A phenylalanine on a helix of FlhC, a flagellar transcriptional regulator from Escherichia coli, marks the site considered here. Both helices of a 64-residue minibinder meet at its ring, and the first continues past a methionine toward a tryptophan and a short stretch of strand. All structures and binding outcomes described below come from computation, not measurement.

Target sequence: MSEKSIVQEARDIQLAMELITLGARLQMLESETQLSRGRLIKLYKELRGSPPPKGMLPFSTDWFMTWEQNVHASMFCNAWQFLLKTGLCNGVDAVIKAYRLYLEQCPQAEEGPLLALTRAWTLVRFVESGLLQLSSCNCCGGNFITHAHQPVGSFACSLCQPPSRAVKRRKLSQNPADIIPQLLDEQRVQAV

Starting binder sequence: SEERYREVMAEIEPYLESFARILVAYIGQKIGLSEEGKEELYEELVEKNYEKLMEFVAELMAEQ

Predicted structure:
């Protein structure tokens, strides 16, 4: 078809709105929707009150290897794999749902989420392309994002064997004790 | 079917367990939990995490 159906355009608009609300940059919006750049900019202004940020995020696998970024990326990626294995969602829908689970479960800094949506989306592309992978820690058994290469010897994650002086602690926007009661709230279990 | 459901759950469990292990280790580092405290938190998160995520999956199925 030379033109999209009205239904497909409505779905693209709904998708773009959800992505913008979750913080997606124009790069992700252009890749995941068939809306024109002009329409995406207009929609972004309507929802956010300002034009989208100019420029592109640097693409590098190295960002995901820094201690705290790796922890957040790994949690997101495990949720993403979980959702894919259900067979109930795929593509960008799985990314969105995994990102919402990540935001709900992981403590975040006062500045906002450490892992931005566009970074999570980029991570998925690196994993699908084979540049990054999940690898099991020999100590705790958790799956962490690593380069897709053969480990020399045993892999031990940065949470089990943190690098000396590797991490300056960010101040959390919420107390982890507050997060724990949320996870134990029986009323929230039925809402999802 | 019942058999397919169990096969899917077996594929999902490692990722749910990994998510819980990473989260417990991260929180434990941030607030200084003892090894016993981490184990208690892990057991609570695994139980509630399965229930919460299974309710999330059920909601996805209802949206279909």
């Amino acid at each position: 078809m030379s033109e999209k159906s009205i239904v497909q355009e409505a779905r693209d608009i709904q998708l773009a709105m959800e992505l913008i609300t979750l913080g997606a940059r124009l790069q992700m919006l252009e890749s995941e929707t068939q809306l024109s750049r002009g329409r995406l900019i207009k929609l972004y202004k309507e929802l956010r009150g300002s034009p989208p940020p100019k420029g592109m995020l640097p693409f590098s696998t190295d960002w995901f290897m820094t201690w705290e970024q790796n922890v957040h990326a790994s949690m997101f990626c495990n949720a993403w794999q979980f959702l894919l294995k259900t067979g109930l969602c795929n593509g960008v829908d799985a990314v969105i749902k995994a990102y919402r689970l990540y935001l709900e479960q992981c403590p975040q800094a006062e500045e906002g989420p450490l892992l931005a949506l566009t970074r999570a989306w980029t991570l998925v592309r690196f994993v699908e392309s084979g540049l990054l992978q999940l690898s099991s820690c020999n100590c705790c058994g958790g799956n962490f994002i690593t380069h897709a290469h053969q480990p020399v010897g045993s892999f031990a994650c940065s949470l089990c064997q943190p690098p000396s002086r590797a991490v300056k602690r960010r101040k959390l926007s919420q107390n982890p004790a507050d997060i724990i009661p949320q996870l134990l709230d029986e009323q929230r279990v039925q809402a999802v | 079917s019942e058999e397919r459901y169990r096969e899917v759950m077996a594929e999902i469990e490692p990722y749910l367990e990994s998510f819980a292990r990473i989260l417990v280790a991260y929180i434990g580092q941030k607030i200084g939990l003892s090894e016993e405290g981490k184990e208690e938190l892990y057991e609570e998160l695994v139980e509630k995490n399965y229930e919460k995520l299974m309710e999330f999956v059920a909601e996805l199925m209802a949206e279909q």

Each variant is made from, and compared with, the best design so far, called the parent. All mutations are in the binder.

## Variant 1: Y15→H and S18→A

Both mutations lie in helix 1. Y15 rests against the target's N78, Q81, F82, K85 and L134, while S18 hydrogen-bonds to its N78 and the backbone of N143. Predicted affinity falls sharply, and the starting design remains the parent. No reliable bound arrangement emerges. The lost aromatic surface and hydrogen bonds may both matter, but this variant cannot separate them.

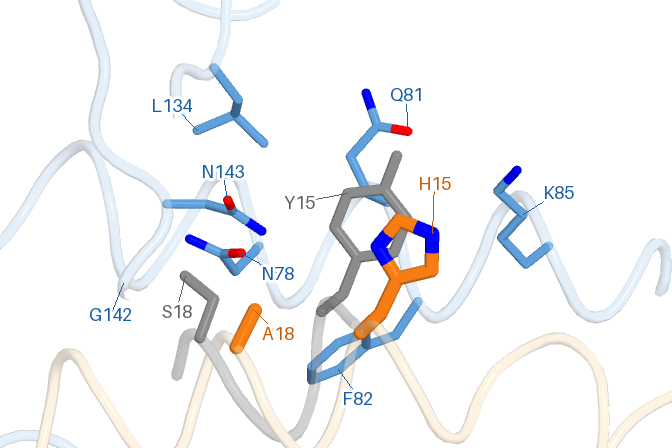
Y15→H and S18→A near target N78, F82, K85 and N143, with old side chains in gray, new ones in orange and target residues in blue. The close-ups each come from a single predicted structure, whose polar contacts are dashed; the text counts only contacts that most of the models share.

## Variant 2: I22→N

I22, in helix 1, contacts target S74, M75 and F144. With asparagine there, the design is expected to be a slightly weaker binder and is set aside. N22 keeps those neighbors and hydrogen-bonds to target N78 and the backbones of M75 and N143, while binder S18 loses its bond to N78. The new bonds probably fall just short of repaying the cost of burying an amide.

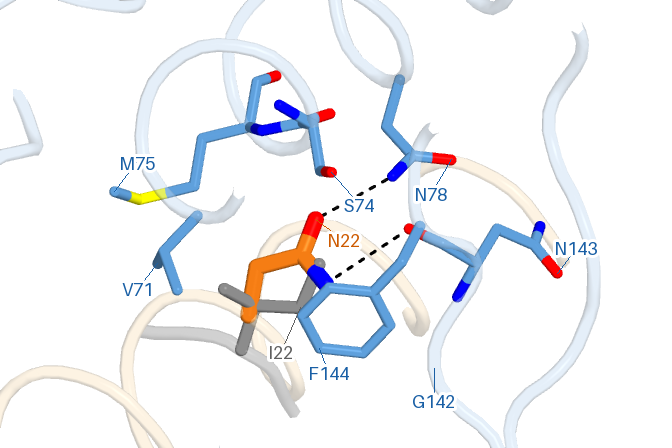
I22→N among target S74, M75, N78, N143 and F144.

## Variant 3: Q29→A and F56→L

Q29 in helix 1 lies against target W67, and F56 in helix 2 against target K97 and L101. Predicted affinity rises, and this variant becomes the parent. A29 only grazes W67, while L56 contacts target L83 and K97. Leucine may fit this hydrophobic surface more easily than a rigid ring, although neither mutation can be credited alone.

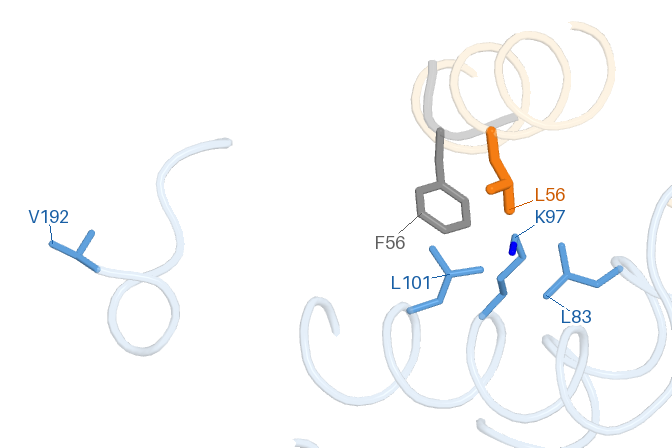
F56→L beside target L83, K97 and L101.

## Variant 4: A25→I and K48→L

A25 in helix 1 touches target L159, whereas K48 in helix 2 scarcely reaches target Q105 and L183. Predicted affinity is essentially unchanged, so the parent stays. I25 adds target C140 and L48 meets target V189, but binder Y15, L23 and Y26 give up some packing. The gains and losses may cancel.

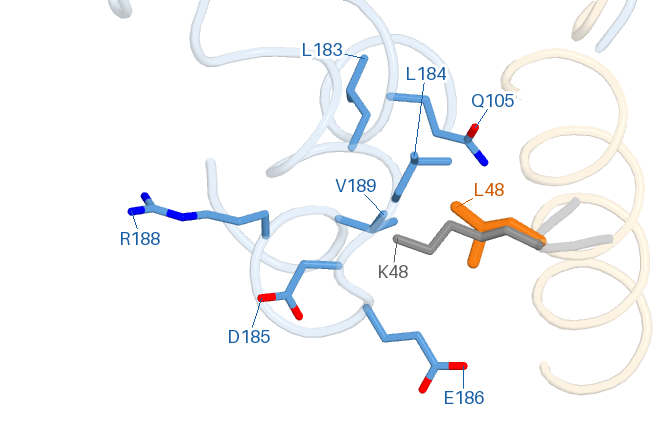
K48→L with target Q105, L183 and V189.

## Variant 5: K30→H

K30, late in helix 1, forms a salt bridge with target E68 but also lies against the positively charged target R170. The variant is expected to bind about as well as the parent and is not kept. H30 hydrogen-bonds to E68 and contacts target R170 and I179. Relief of charge repulsion plausibly offsets the lost salt bridge.

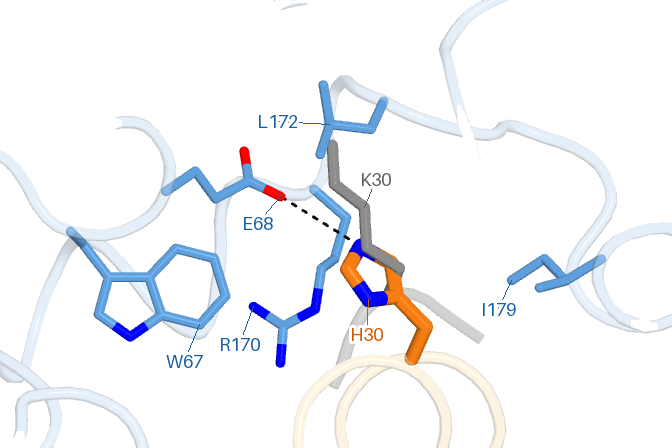
K30→H near target E68, R170 and I179.

## Variant 6: Y15→H

Histidine now replaces Y15 alone, at its contact with target N78, Q81, F82, K85 and L134. A much weaker binder is expected, and the parent is retained. The binder shifts, with H15 touching only F82 and K85 and hydrogen-bonding to the latter. The smaller, more polar ring probably fills the site poorly. This mutation could by itself account for the result of variant 1.

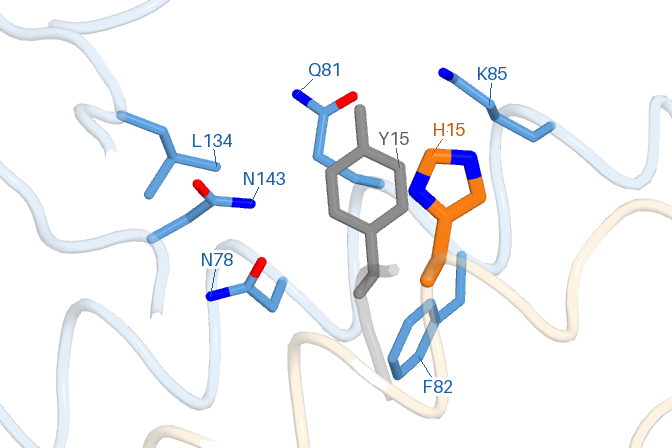
Y15→H against target N78, Q81, F82, K85 and L134.

## Variant 7: F19→S

F19, midway along helix 1, presses against target M75, N78, A79 and Q105. The serine variant is expected to be a stronger binder and takes over as parent. S19 touches only M75, and binder R21 gains a contact with target G141. Reduced packing does not obviously explain a gain, though the phenyl ring may have crowded the target helix.

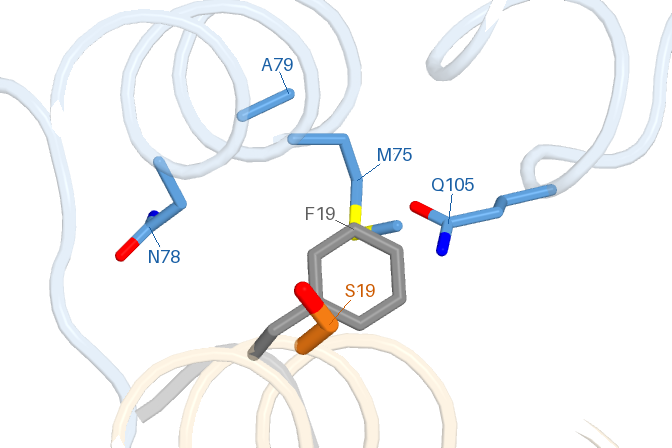
F19→S facing target M75, N78, A79 and Q105.

## Variant 8: L23→F

One helical turn further on, L23 also touches target M75. Phenylalanine lowers predicted affinity, so leucine stays. The binder moves, F23 leaves M75 for target P107, and binder Y26 loses its own contact with that proline. The larger ring seems to compete with its neighbor for space.

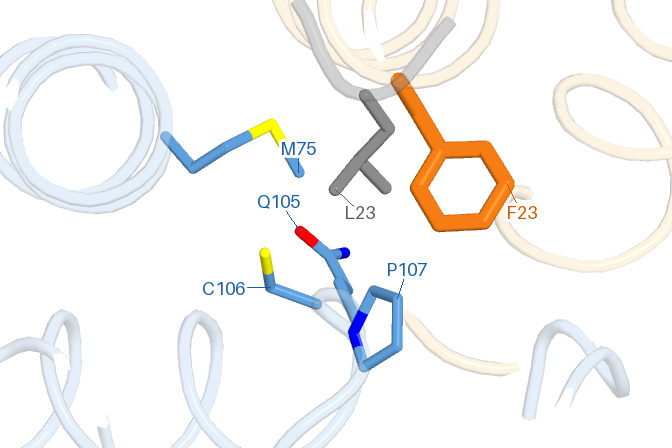
L23→F near target M75 and P107.

## Variant 9: I22→W

In the current parent, I22 sits among target S74, M75, G142 and F144. Predicted affinity holds about level, and the mutation is not carried forward. W22 extends to target V71, C157 and L159 and hydrogen-bonds to the V71 backbone, while binder S18 loses its bond to target N78. The pocket apparently accepts extra hydrophobic bulk without rewarding it.

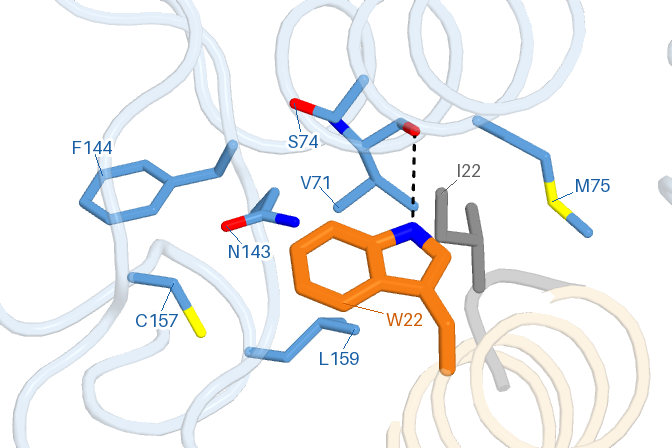
I22→W among target V71, M75, F144, C157 and L159.

## Variant 10: R4→F, S18→Q and L60→E

In helix 1, R4 brushes target G87 and L88, and S18 hydrogen-bonds to target N78 and N143. In helix 2, L60 contacts target L88 and K97. Little changes in predicted affinity, and the parent stands. F4 rests on G87, Q18 bonds to the target backbone at G141 and N143, and E60 forms a salt bridge with K97. Repulsion from nearby target D93 may cancel that attraction.

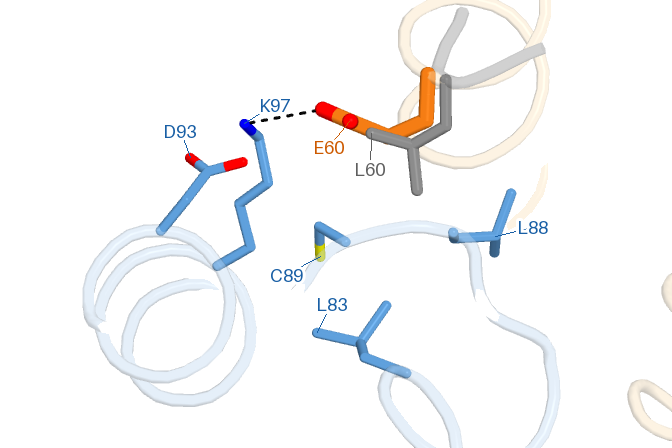
L60→E with target L88, D93 and K97.

## Variant 11: Y15→W

Y15 by now lies against target N78, A79 and F82 and hydrogen-bonds to target Q105. With tryptophan, predicted affinity falls steeply, and tyrosine is kept. W15 has the same neighbors but bonds to the N78 backbone instead of Q105, and binder S18 loses its bond to N78. Taken with the histidine result, this suggests that the site depends on tyrosine's particular shape and hydroxyl group.

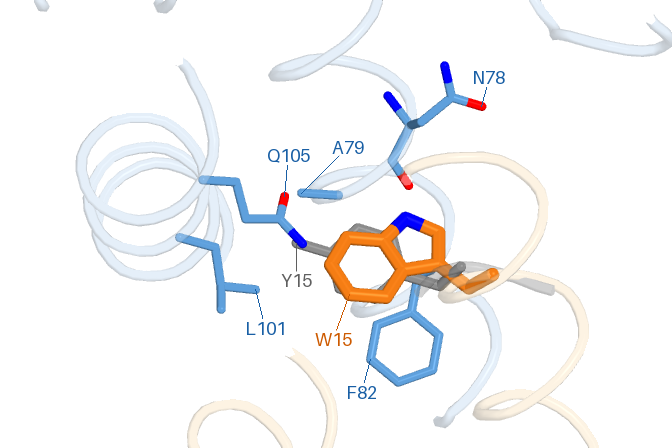
Y15→W beside target N78, A79, F82 and Q105.

## Variant 12: A25→P, I31→E and L53→T

A25 and I31 in helix 1 touch target L159 and L183, respectively, and L53 in helix 2 touches target F82. The combination is expected to be a stronger binder, and all three mutations pass into the parent. The binder repositions, with P25 still on L159 and E31 making no lasting target contact. T53 keeps F82 and hydrogen-bonds to target Q105, while binder V57 also reaches F82. Proline may alter the helix and help reseat the binder, but the individual contributions are unresolved.

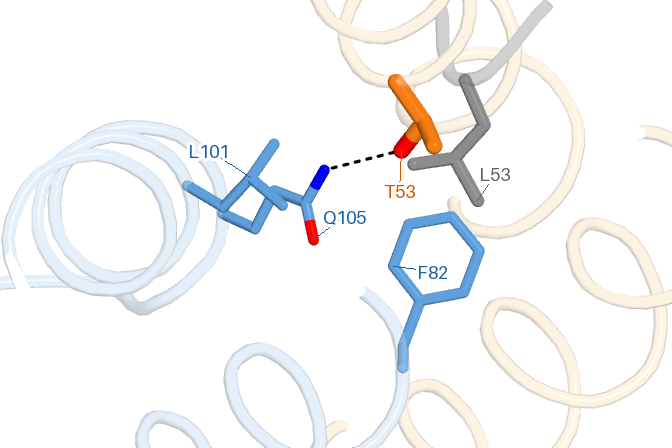
L53→T near target F82, L101 and Q105.

## Variant 13: R21→Y and N49→M

R21 in helix 1 lies over target G141 and G142, and N49 in helix 2 meets target Q105. No appreciable change in affinity is predicted, and neither mutation is kept. Y21 adds target C140 and M49 stays on Q105. Binder T53 loses its hydrogen bond to Q105, which suggests that this bond is not essential.

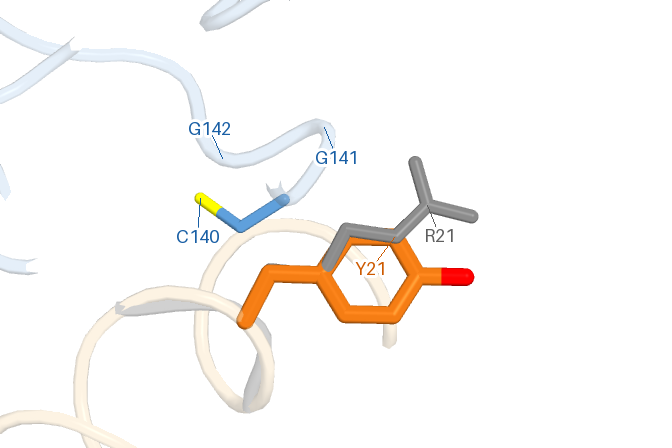
R21→Y over target C140, G141 and G142, with the old binder superimposed on the new pose.

## Variant 14: P25→I, K52→Y and M61→A

P25 in helix 1 contacts target L159, while K52 and M61 in helix 2 contact target E104 and L88, respectively. Predicted affinity falls, leaving the parent in place. I25 adds target C140 and Y52 adds target L101, but A61 hardly reaches L88, and binder V8 loses it too. Uncovering this leucine is a plausible cause, though either of the other mutations could contribute.

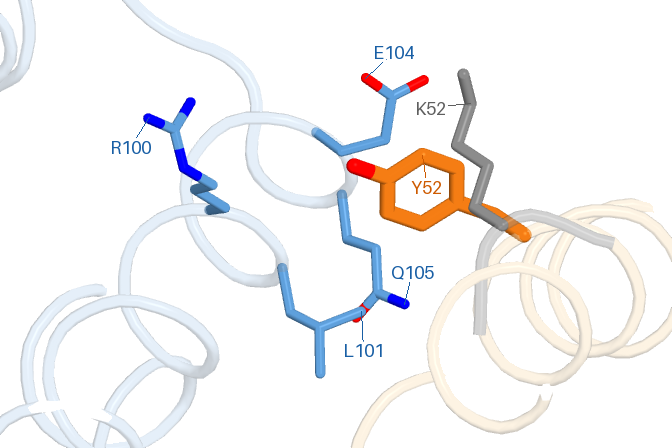
K52→Y beside target L101 and E104.

## Variant 15: V8→I, I12→V and L56→E

In helix 1, V8 touches target T86 and L88, and I12 touches target F82. L56 in helix 2 lies against target L83, K97 and L101. The variant is expected to be a comparable binder, so the parent continues. I8 and V12 preserve their contacts, while E56 keeps K97 and L101 but loses L83. The nearby lysine may make glutamate tolerable, although no salt bridge appears.

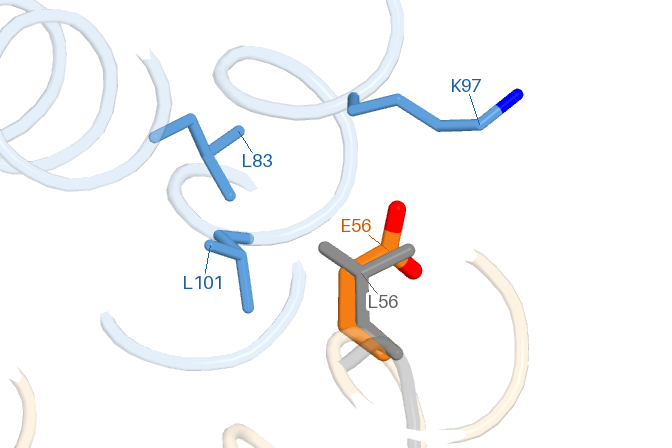
L56→E with target L83, K97 and L101.

## Variant 16: R21→V, N49→L and T53→H

R21 in helix 1 covers target G141 and G142. In helix 2, N49 touches target Q105, and T53 bonds to it while resting on target F82. Predicted affinity stays about the same, and the parent is retained. V21 contacts target C140 and G142, L49 remains on Q105, and H53 reproduces threonine's interactions while adding target L101. The replacements probably do much the same work as the originals.

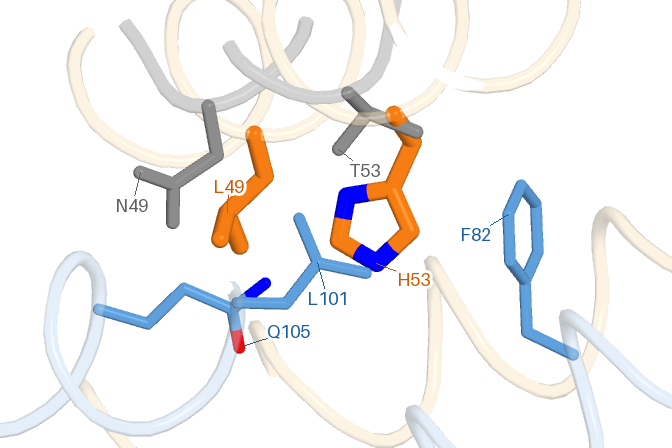
T53→H and N49→L near target F82, L101 and Q105.

## What the predictions favor

The best design is variant 12, which carries F19→S, A25→P, Q29→A, I31→E, L53→T and F56→L. It is expected to be a far stronger binder than the starting design, and its interface is modelled with confidence.

Final binder sequence: SEERYREVMAEIEPYLESSARILVPYIGAKEGLSEEGKEELYEELVEKNYEKTMELVAELMAEQ

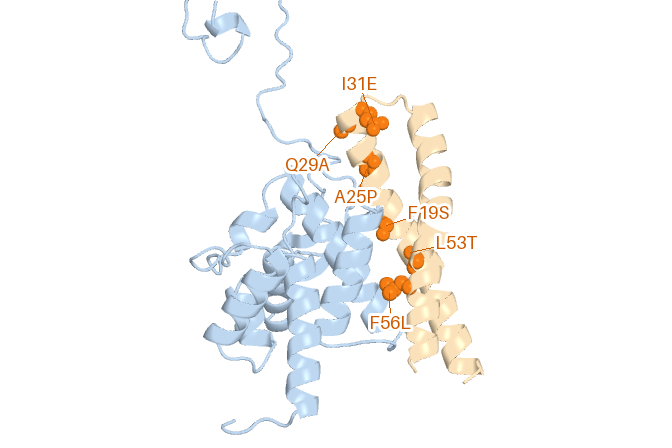
The whole final complex, with the target in pale blue, the binder in pale orange and side chains that differ from the start as orange spheres.

The predictions favor a binder anchored by tyrosine at position 15, lying against target F82 and hydrogen-bonding to target Q105. Around target M75, they favor a small serine at 19, a hydrophobic residue at 22 and leucine at 23. Polar S18 bonds to target N78 and N143. Y26 bonds to target E68 and H72 beside W67, although no variant tests its importance. On helix 2, T53 and V57 cover target F82, L56 meets target L83, and L60 and M61 cover target L88.

Positions 21, 30 and 49 appear tolerant, and added contacts there bring no predicted gain. The predictions argue most strongly against histidine or tryptophan at 15, plainly against phenylalanine at 19 or 23, and mildly against asparagine at 22. More tentatively, they discourage trimming the hydrophobic cover over target L88.